Interviewer: The target is a bacterial glucose 1-dehydrogenase, with this sequence: MNTSTGLTRFTSPGSGLYAAAKGSVEVFTRYLAKELGARGIRANTIAPGPVNTEFSGDTYIKNPSLKDTIGSYAALGRIGEASDIGGVVASLCTDEMGWVTGQRIEASGGMLL

The starting minibinder is: MKYAALIPLPTSDGYPVMVLFSDPDMTLEELREKAEEAFEEAAEEAGLDEEFDEDSLQIVPVRS

Co-folded model of the target and the binder:
């Protein structure tokens, strides 16, 4: 089996070529939900859009028009706040969401149009 | 009581979080083990040589 990195047709650990691995995470979420579903265990992945966090907030302070510009790409007209993502997580953690498993749940304010 | 594990998954492109829920009979030790297995599988599928950091795992109660 070829496990070498970089210049082969296979992706390598620690390189920028792992950008395609995002799809693998979503596929893995579905397989895990299937494996654990018989036990009533749910598995979902949350994919946030741009969020104003303590660590990203300096960027928007230094570039105030960037926050507005990025927010304009969202259908809801703003970038997210940490509480927007926390609300999605909290909701998924309730029995009311008990039929939701194996999903990629994008929380981006409609960034993908 | 049911619990959920919030597992940051290693990708080059963001920080997706897997939310894995226990059943009432699952111990917290078993939930942590499943979370580590999920992280390791995600890293392997992504071709990343990342180690599971148990300090990044959050376990929260599930509200009914």
């Amino acid at each position: 089996m070829n496990t070498s990195t970089g210049l082969t047709r296979f992706t390598s650990p620690g390189s920028g070529l792992y950008a395609a691995a995002k799809g693998s995470v979503e596929v893995f979420t579905r397989y895990l939900a299937k494996e654990l579903g018989a036990r009533g265990i749910r598995a979902n992945t949350i994919a946030p859009g741009p969020v104003n966090t303590e660590f990203s907030g300096d960027t928007y302070i230094k570039n105030p028009s960037l926050k507005d510009t990025i927010g304009s790409y969202a259908a809801l007209g703003r970038i997210g706040e940490a509480s927007d993502i926390g609300g999605v997580v909290a909701s998924l953690c309730t029995d009311e969401m008990g039929w939701v498993t194996g999903q990629r749940i994008e929380a981006s304010g409609g960034m993908l149009l | 009581m049911k619990y959920a594990a919030l597992i940051p998954l290693p990708t080059s492109d963001g920080y997706p979080v897997m939310v894995l829920f226990s059943d009432p009979d699952m111990t917290l030790e078993e939930l942590r083990e499943k979370a580590e297995e999920a992280f390791e599988e995600a890293a392997e599928e992504a071709g990343l040589d990342e180690e599971f950091d148990e300090d990044s795992l959050q376990i929260v109660p599930v509200r009914s």

Designer: Every structure and outcome here is computed, and none is measured.

Interviewer: Round 1 is Val17Arg, in the binder's second strand. What does the valine touch?

Designer: That is unknown, since the starting design has no reliable placement on the target. The edit is computed to be unfavorable. The placement stays uncertain, so no contact explains it.

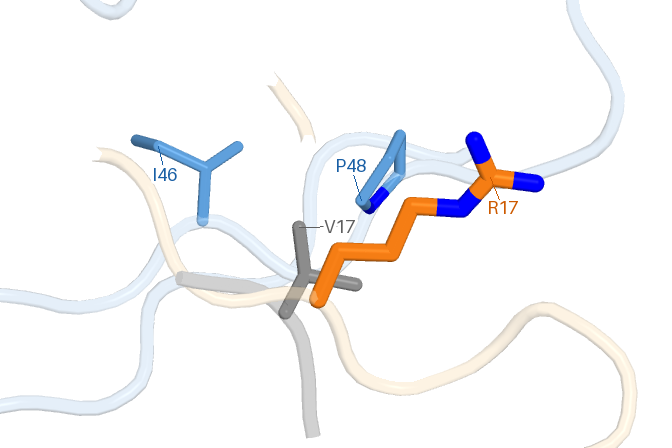
Val17Arg near target Ile46 and Pro48, with the old binder laid onto the new pose, the old side chain gray, the new one orange and target residues blue. Dashes in these pictures mark polar contacts in a single prediction; the description keeps to bonds found in a majority of the models.

Interviewer: Round 2 tries Val17Thr on the same valine.

Designer: Predicted binding is about the same, and the pose is still unresolved. Threonine keeps valine's branched, strand-friendly shape, which may be why it is tolerated better than arginine.

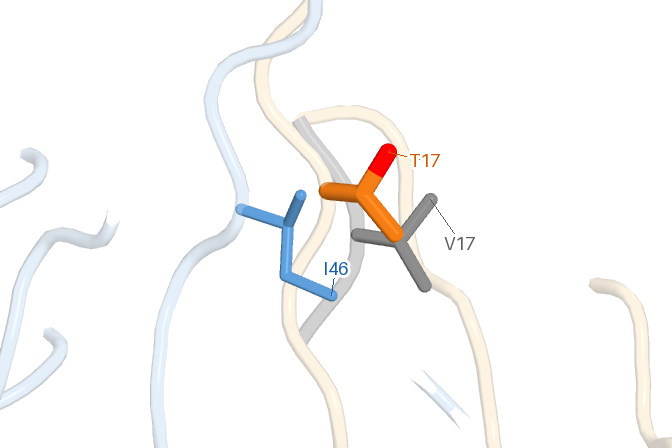
Val17Thr near target Ile46.

Interviewer: Round 3 combines Ser12Ile in a loop, Leu20Phe and Phe21Ser in the second strand, and Glu41Met in the helix.

Designer: None of the old residues has known contacts. The predicted effect is neutral, so the start remains the reference. A pose does emerge: Phe20 lies against target Leu32, Leu36 and Ala43, while Ser21 pairs its backbone with target Arg42 and touches Cys93. Met41 meets target Phe28, and Ile12 grazes target Asn2 and Ser4. These contacts bring no net gain.

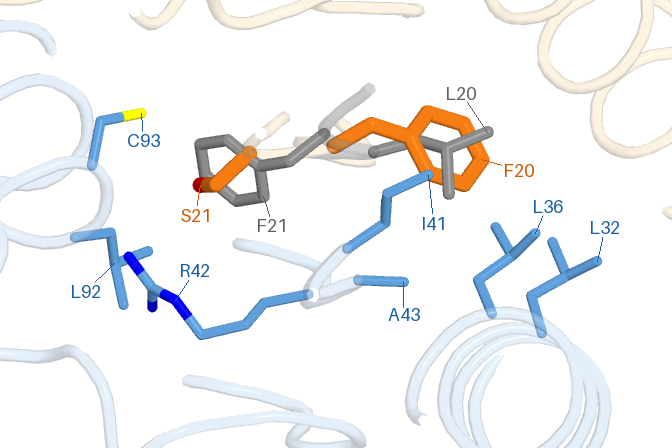
Phe21Ser and Leu20Phe with target Leu32, Leu36, Arg42, Ala43 and Cys93.

Interviewer: What about Tyr15Trp in round 4?

Designer: This loop tyrosine has no established partner. The modelled interaction hardly changes, and the larger ring brings no dependable pose.

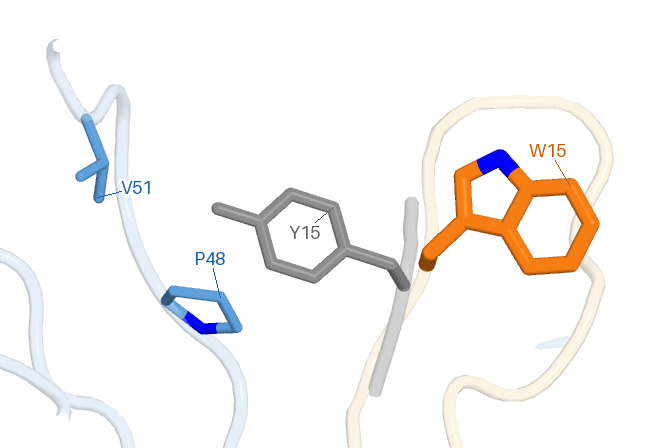
Tyr15Trp near target Pro48 and Val51.

Interviewer: Round 5 makes the loop edits Lys2Glu, Pro16Asn, Asp49Thr and Val62Ile.

Designer: Their original contacts are unknown. Together they are predicted to diminish binding, and without a trustworthy pose I cannot single out a cause.

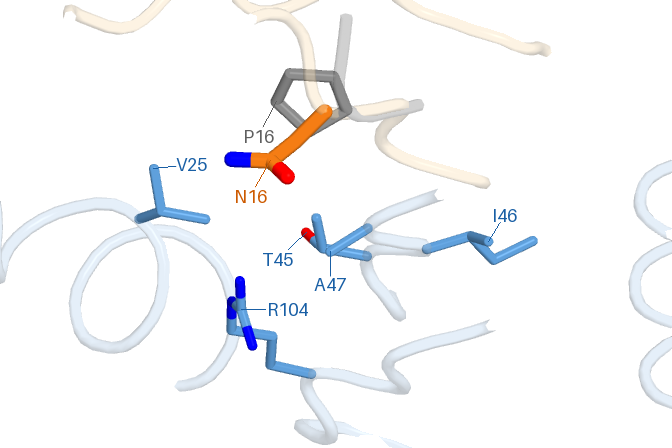
Pro16Asn near target Val25, Thr45, Ile46, Ala47 and Arg104.

Interviewer: Round 6 returns to the unplaced tyrosine with Tyr15Phe.

Designer: Predicted binding stays level. Removing the hydroxyl leaves the binder's position just as uncertain.

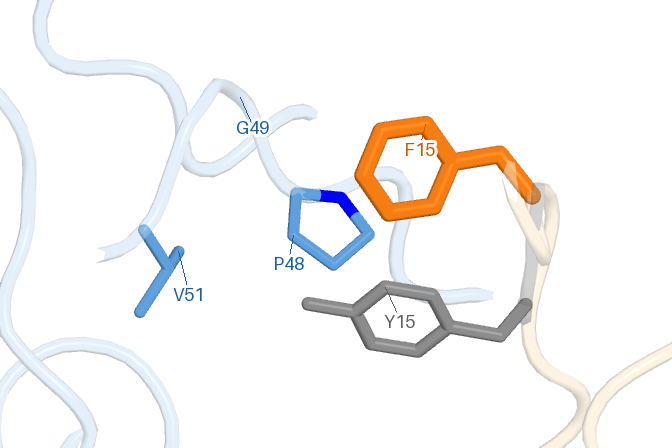
Tyr15Phe near target Pro48, Gly49 and Val51.

Interviewer: Round 7 has Ala4Gly in the first strand, Leu9Arg and Tyr15Leu in the following loop, and Val17Asn.

Designer: Again there are no starting contacts to go on. The predicted effect is negative, and no pose settles. Glycine and asparagine generally suit strands poorly, but that is only a possible reason.

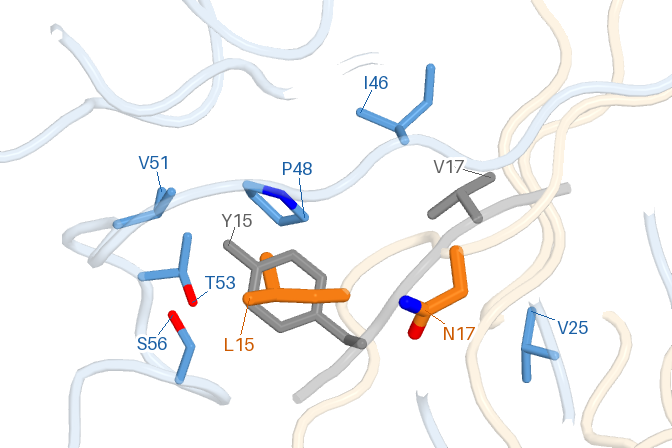
Val17Asn and Tyr15Leu near target Val25, Ile46, Pro48 and Val51.

Interviewer: And Val19Gln in round 8?

Designer: This second-strand valine also lacks known partners. The modelled interaction gets weaker. The position may prefer a branched hydrophobic residue, though no reliable structure supports that here.

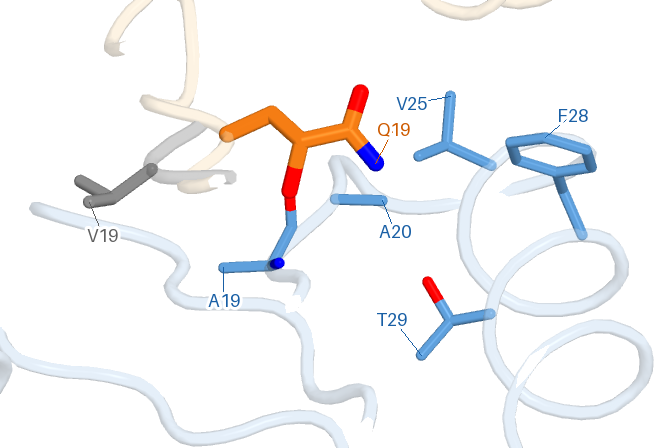
Val19Gln near target Val25, Phe28 and Thr29, with the old binder laid onto the new pose.

Interviewer: Round 9 is Asp23Pro, just after that strand.

Designer: The aspartate has no defined contacts. The edit is predicted to boost binding, and this design becomes the reference. The binder now has a credible pose, with Pro23 against target Gly40 and Ile41. Proline removes a charge and stiffens the loop, which probably suits this nonpolar spot.

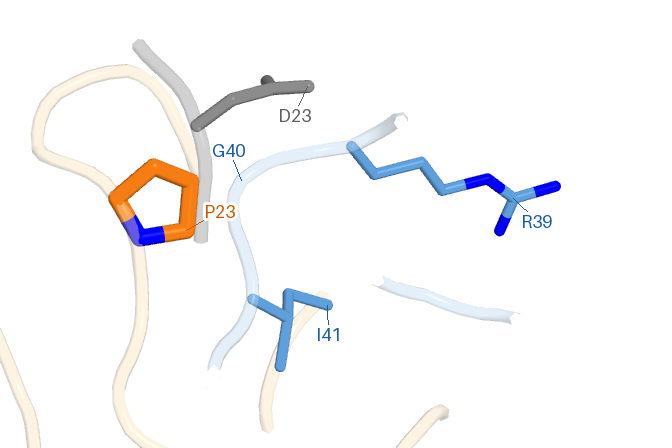
Asp23Pro with target Arg39, Gly40 and Ile41.

Interviewer: Round 10 brings Leu9Arg, Phe21Arg, Pro23Gly and Glu45Ala. What do the old residues do?

Designer: On the target, Leu9 touches Val25, Pro23 sits on Gly40 and Ile41, and Glu45 skims Ser24. Phe21 pairs its backbone with target Arg42 and contacts that residue, Asn44, Val89, Leu92 and Cys93.

Predicted binding is weaker, and the pose shifts. Arg9 finds no stable partner, while Gly23 and Ala45 only brush the target. Arg21 keeps the backbone pairing, hydrogen-bonds to the backbone of target Cys93 and forms a salt bridge with target Asp95, but it sits near the positive Arg42. Repulsion and lost hydrophobic contact could both contribute.

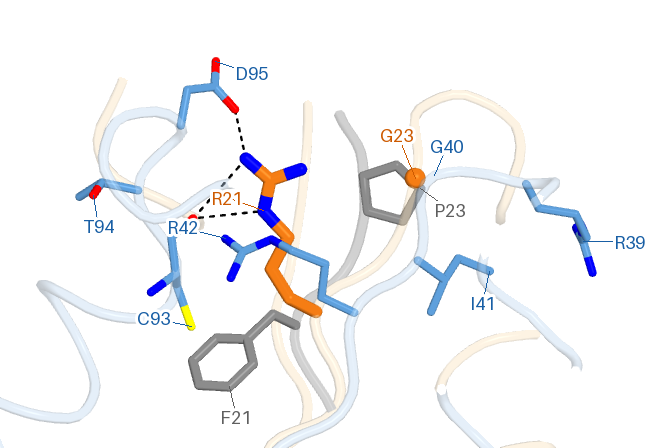
Phe21Arg and Pro23Gly with target Gly40, Ile41, Arg42, Cys93 and Asp95.

Interviewer: Round 11 is Phe21Val, replacing that ring spread between target Arg42 and Cys93.

Designer: The modelled interaction gets much stronger, making this the reference. Val21 keeps the backbone pairing and touches only target Arg42 and Cys93. The binder shifts, so that Val19 reaches target Ile46, Leu31 reaches target Ile41 and Ala38 reaches target Leu36, while Leu20 leaves target Ile41. I infer that a compact, strand-favoring hydrophobic residue lets the whole binder seat better, even though it touches less itself.

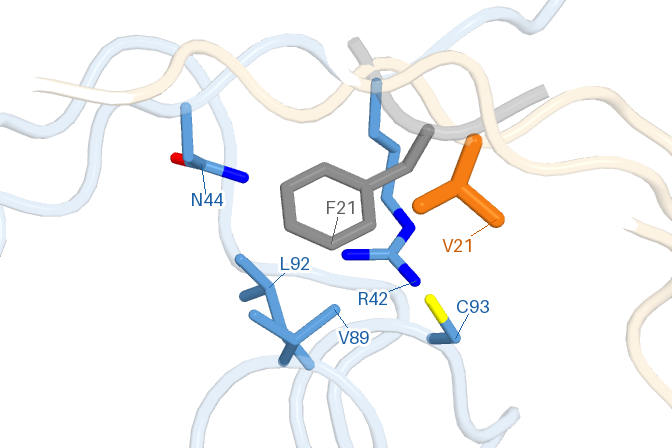
Phe21Val with target Arg42, Asn44, Val89, Leu92 and Cys93.

Interviewer: Round 12 tries Thr11Phe.

Designer: This loop threonine has no consistent target contact. The edit is computed to be roughly neutral and is not kept. Phe11 rests on target Val25 and Phe28, but other contacts rearrange: Lys2, Leu31 and Ala38 lose theirs with target Cys93, Ile41 and Leu36, respectively. Gains and losses may cancel.

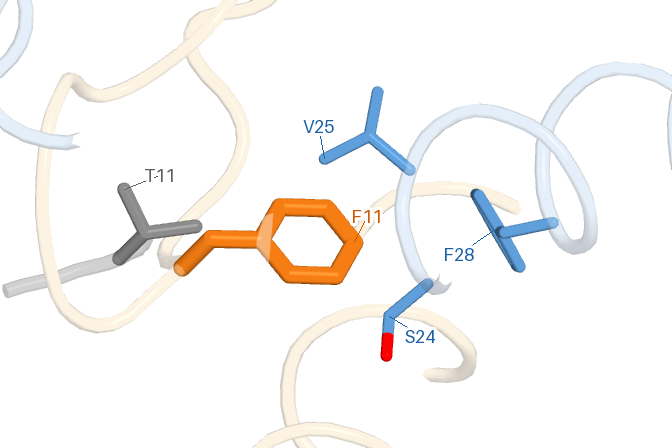
Thr11Phe with target Ser24, Val25 and Phe28.

Interviewer: Round 13 combines Thr11Phe with Pro16Asp, Val17Ile and Ala38Phe.

Designer: Beforehand, Thr11 is unengaged, and Pro16 lightly brushes target Val25 and the stretch from Thr45 to Pro48. Val17 pairs its backbone with target Ile46, and Ala38, in the helix, touches target Leu36.

The predicted effect is positive, and all these edits enter the reference. Phe11 again covers target Val25 and Phe28. Asp16 touches target Thr45 and Ala47 and forms a salt bridge with Arg104. Ile17 keeps the backbone pairing, and Phe38 spans target Glu35 and Leu36. Charge pairing and fuller packing are plausible reasons, but no single edit can take the credit, and Thr11Phe alone is neutral.

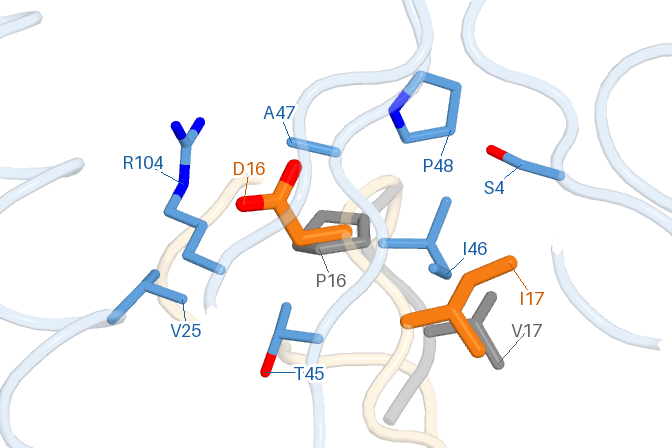
Pro16Asp and Val17Ile with target Thr45, Ile46, Ala47 and Arg104.

Interviewer: Round 14 is Ser12Pro, in the loop beside Phe11.

Designer: The serine just grazes target Val25. This edit is predicted to diminish binding. Pro12 meets target Pro13, and binder Asp13 gains a salt bridge with target Lys22. However, Phe11, Met18 and Val19 lose target Phe28, Ala43 and Val89, respectively. Proline may force the loop into a shape that unseats its neighbors.

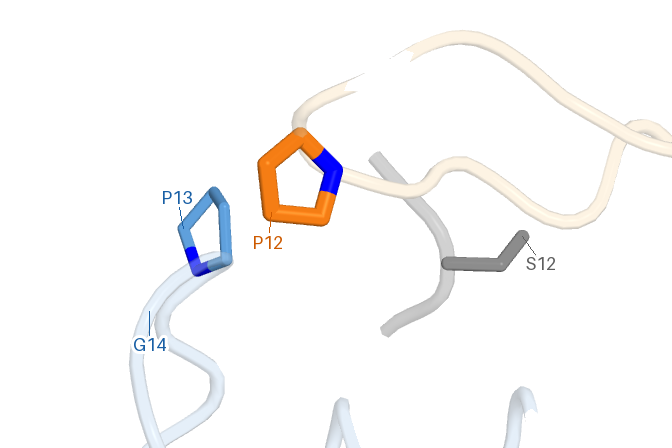
Ser12Pro near target Pro13 and Gly14, with the old binder laid onto the new pose.

Interviewer: What happens with Leu9His in round 15?

Designer: Leu9 now leans on target Phe28. Replacing it is computed to be unfavorable. His9 touches target Val25, Phe28 and Thr45 and hydrogen-bonds to the Val25 backbone. Meanwhile Met18 loses target Thr29 and Ala43, and Phe38 loses target Leu36. The polar ring seems to gain its contacts at the expense of the central packing.

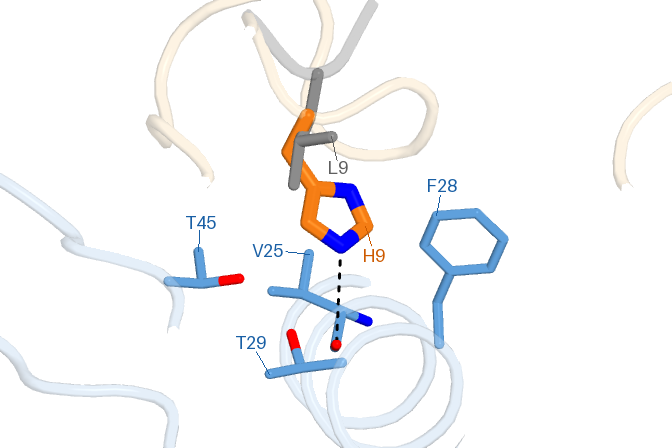
Leu9His with target Val25, Phe28, Thr29 and Thr45.

Interviewer: Round 16 is Met26Val, in the loop before the helix.

Designer: The methionine lies across target Arg39 and Ile41. With valine, the modelled interaction gets weaker. Val26 keeps only Ile41, binder Lys34 loses that same residue, and Leu9 and Met18 come off target Phe28. Methionine's reach probably helps hold this end in place.

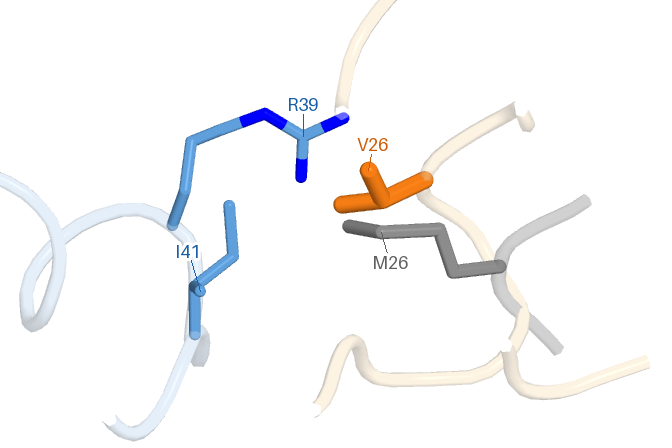
Met26Val with target Arg39 and Ile41.

Interviewer: Round 17 combines Tyr15Phe, Met18Ile, Met26Val and Phe39Trp.

Designer: Tyr15 rests on target Thr5 and Gly6, and Met26 on target Arg39 and Ile41. Met18, in the strand, reaches target Phe28, Thr29, Leu32, Ala43 and Asn44. Phe39, in the helix, meets target Phe28.

Predicted binding is weaker. Ile18 keeps only target Leu32, Val26 only target Ile41, Phe15 makes glancing contacts, and Trp39 has no lasting partner. Lost packing is the likely reason, but Met26Val is already unfavorable alone, so the others' share is unclear.

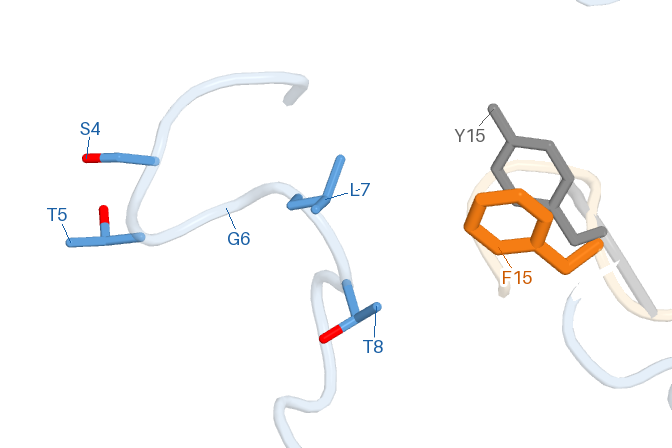
Tyr15Phe near target Ser4, Thr5, Gly6, Leu7 and Thr8.

Interviewer: Round 18 tries Tyr15Phe alone, changing the ring that sits on target Thr5 and Gly6.

Designer: The predicted effect is negligible, so the reference stands. Phe15 leaves those residues and only skims target Ile46 and Pro48, which suggests that the tyrosine's contacts contribute little.

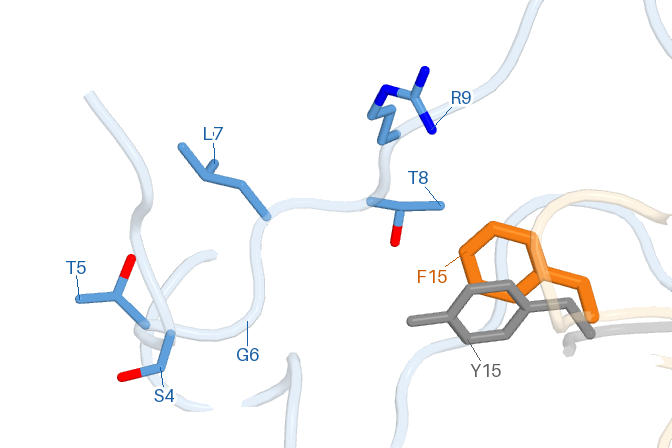
Tyr15Phe near the target stretch from Ser4 to Arg9.

Interviewer: Round 19 is Leu6Phe, in the first strand.

Designer: Leu6 makes faint contact with target Val89. The edit is computed to be unfavorable. Phe6 presses more fully on Val89, but the pose shifts, and Val19 loses that residue while Met18 loses target Ala43 and Phe38 loses target Leu36. The bulky ring probably nudges the binder out of its seat.

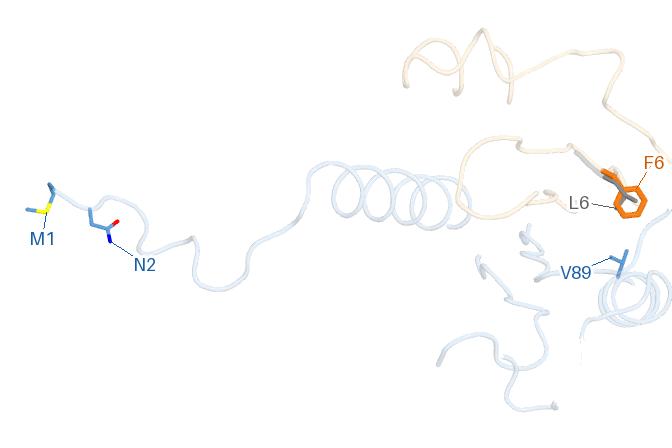
Leu6Phe near target Met1, Asn2 and Val89.

Interviewer: Which design is best overall?

Designer: The reference from round 13, carrying Thr11Phe, Pro16Asp, Val17Ile, Phe21Val, Asp23Pro and Ala38Phe. Its predicted binding is far stronger than the start's, and its interface is modelled with confidence. Its sequence is: MKYAALIPLPFSDGYDIMVLVSPPDMTLEELREKAEEFFEEAAEEAGLDEEFDEDSLQIVPVRS

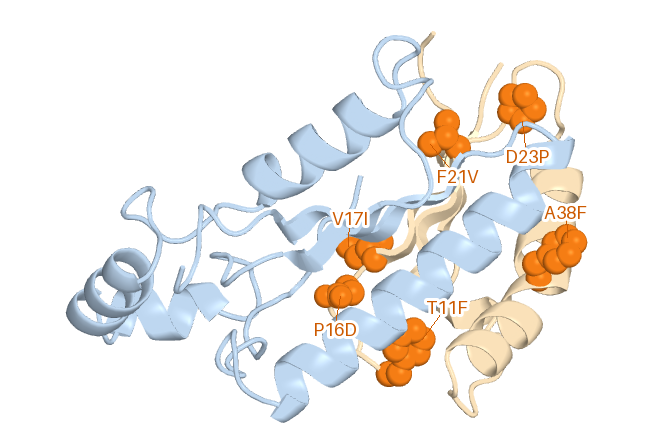
The whole final complex, with the target pale blue, the binder pale orange and side chains that differ from the start shown as orange spheres.

Interviewer: What does this target want from a binder?

Designer: The predictions favor a strand that pairs with the target's own, with binder Ile17, Val19 and Val21 hydrogen-bonding through their backbones to target Ile46, Asn44 and Arg42. Branched hydrophobic residues suit these positions. The clearest single-edit gains are valine at 21 and proline at 23, beside target Gly40 and Ile41.

They also favor hydrophobic cover for the target helix bearing Phe28, Leu32 and Leu36. Binder Leu9, Phe11, Met18, Leu20, Phe38 and Phe39 supply it, with small alanines at 42, 43 and 46 fitting close against that helix. A long side chain at 26 spans target Arg39 and Ile41. Around the rim, binder Lys2, Asp16 and Glu30 pair with target Asp95, Arg104 and Arg39, though no round isolates their value.

The predictions disfavor aromatic bulk at 6 and 21, proline at 12, histidine at 9, valine at 26 and, with less structural support, long polar residues at 17 and 19. Extra local contacts tend not to pay when they disturb the packing around the paired strand.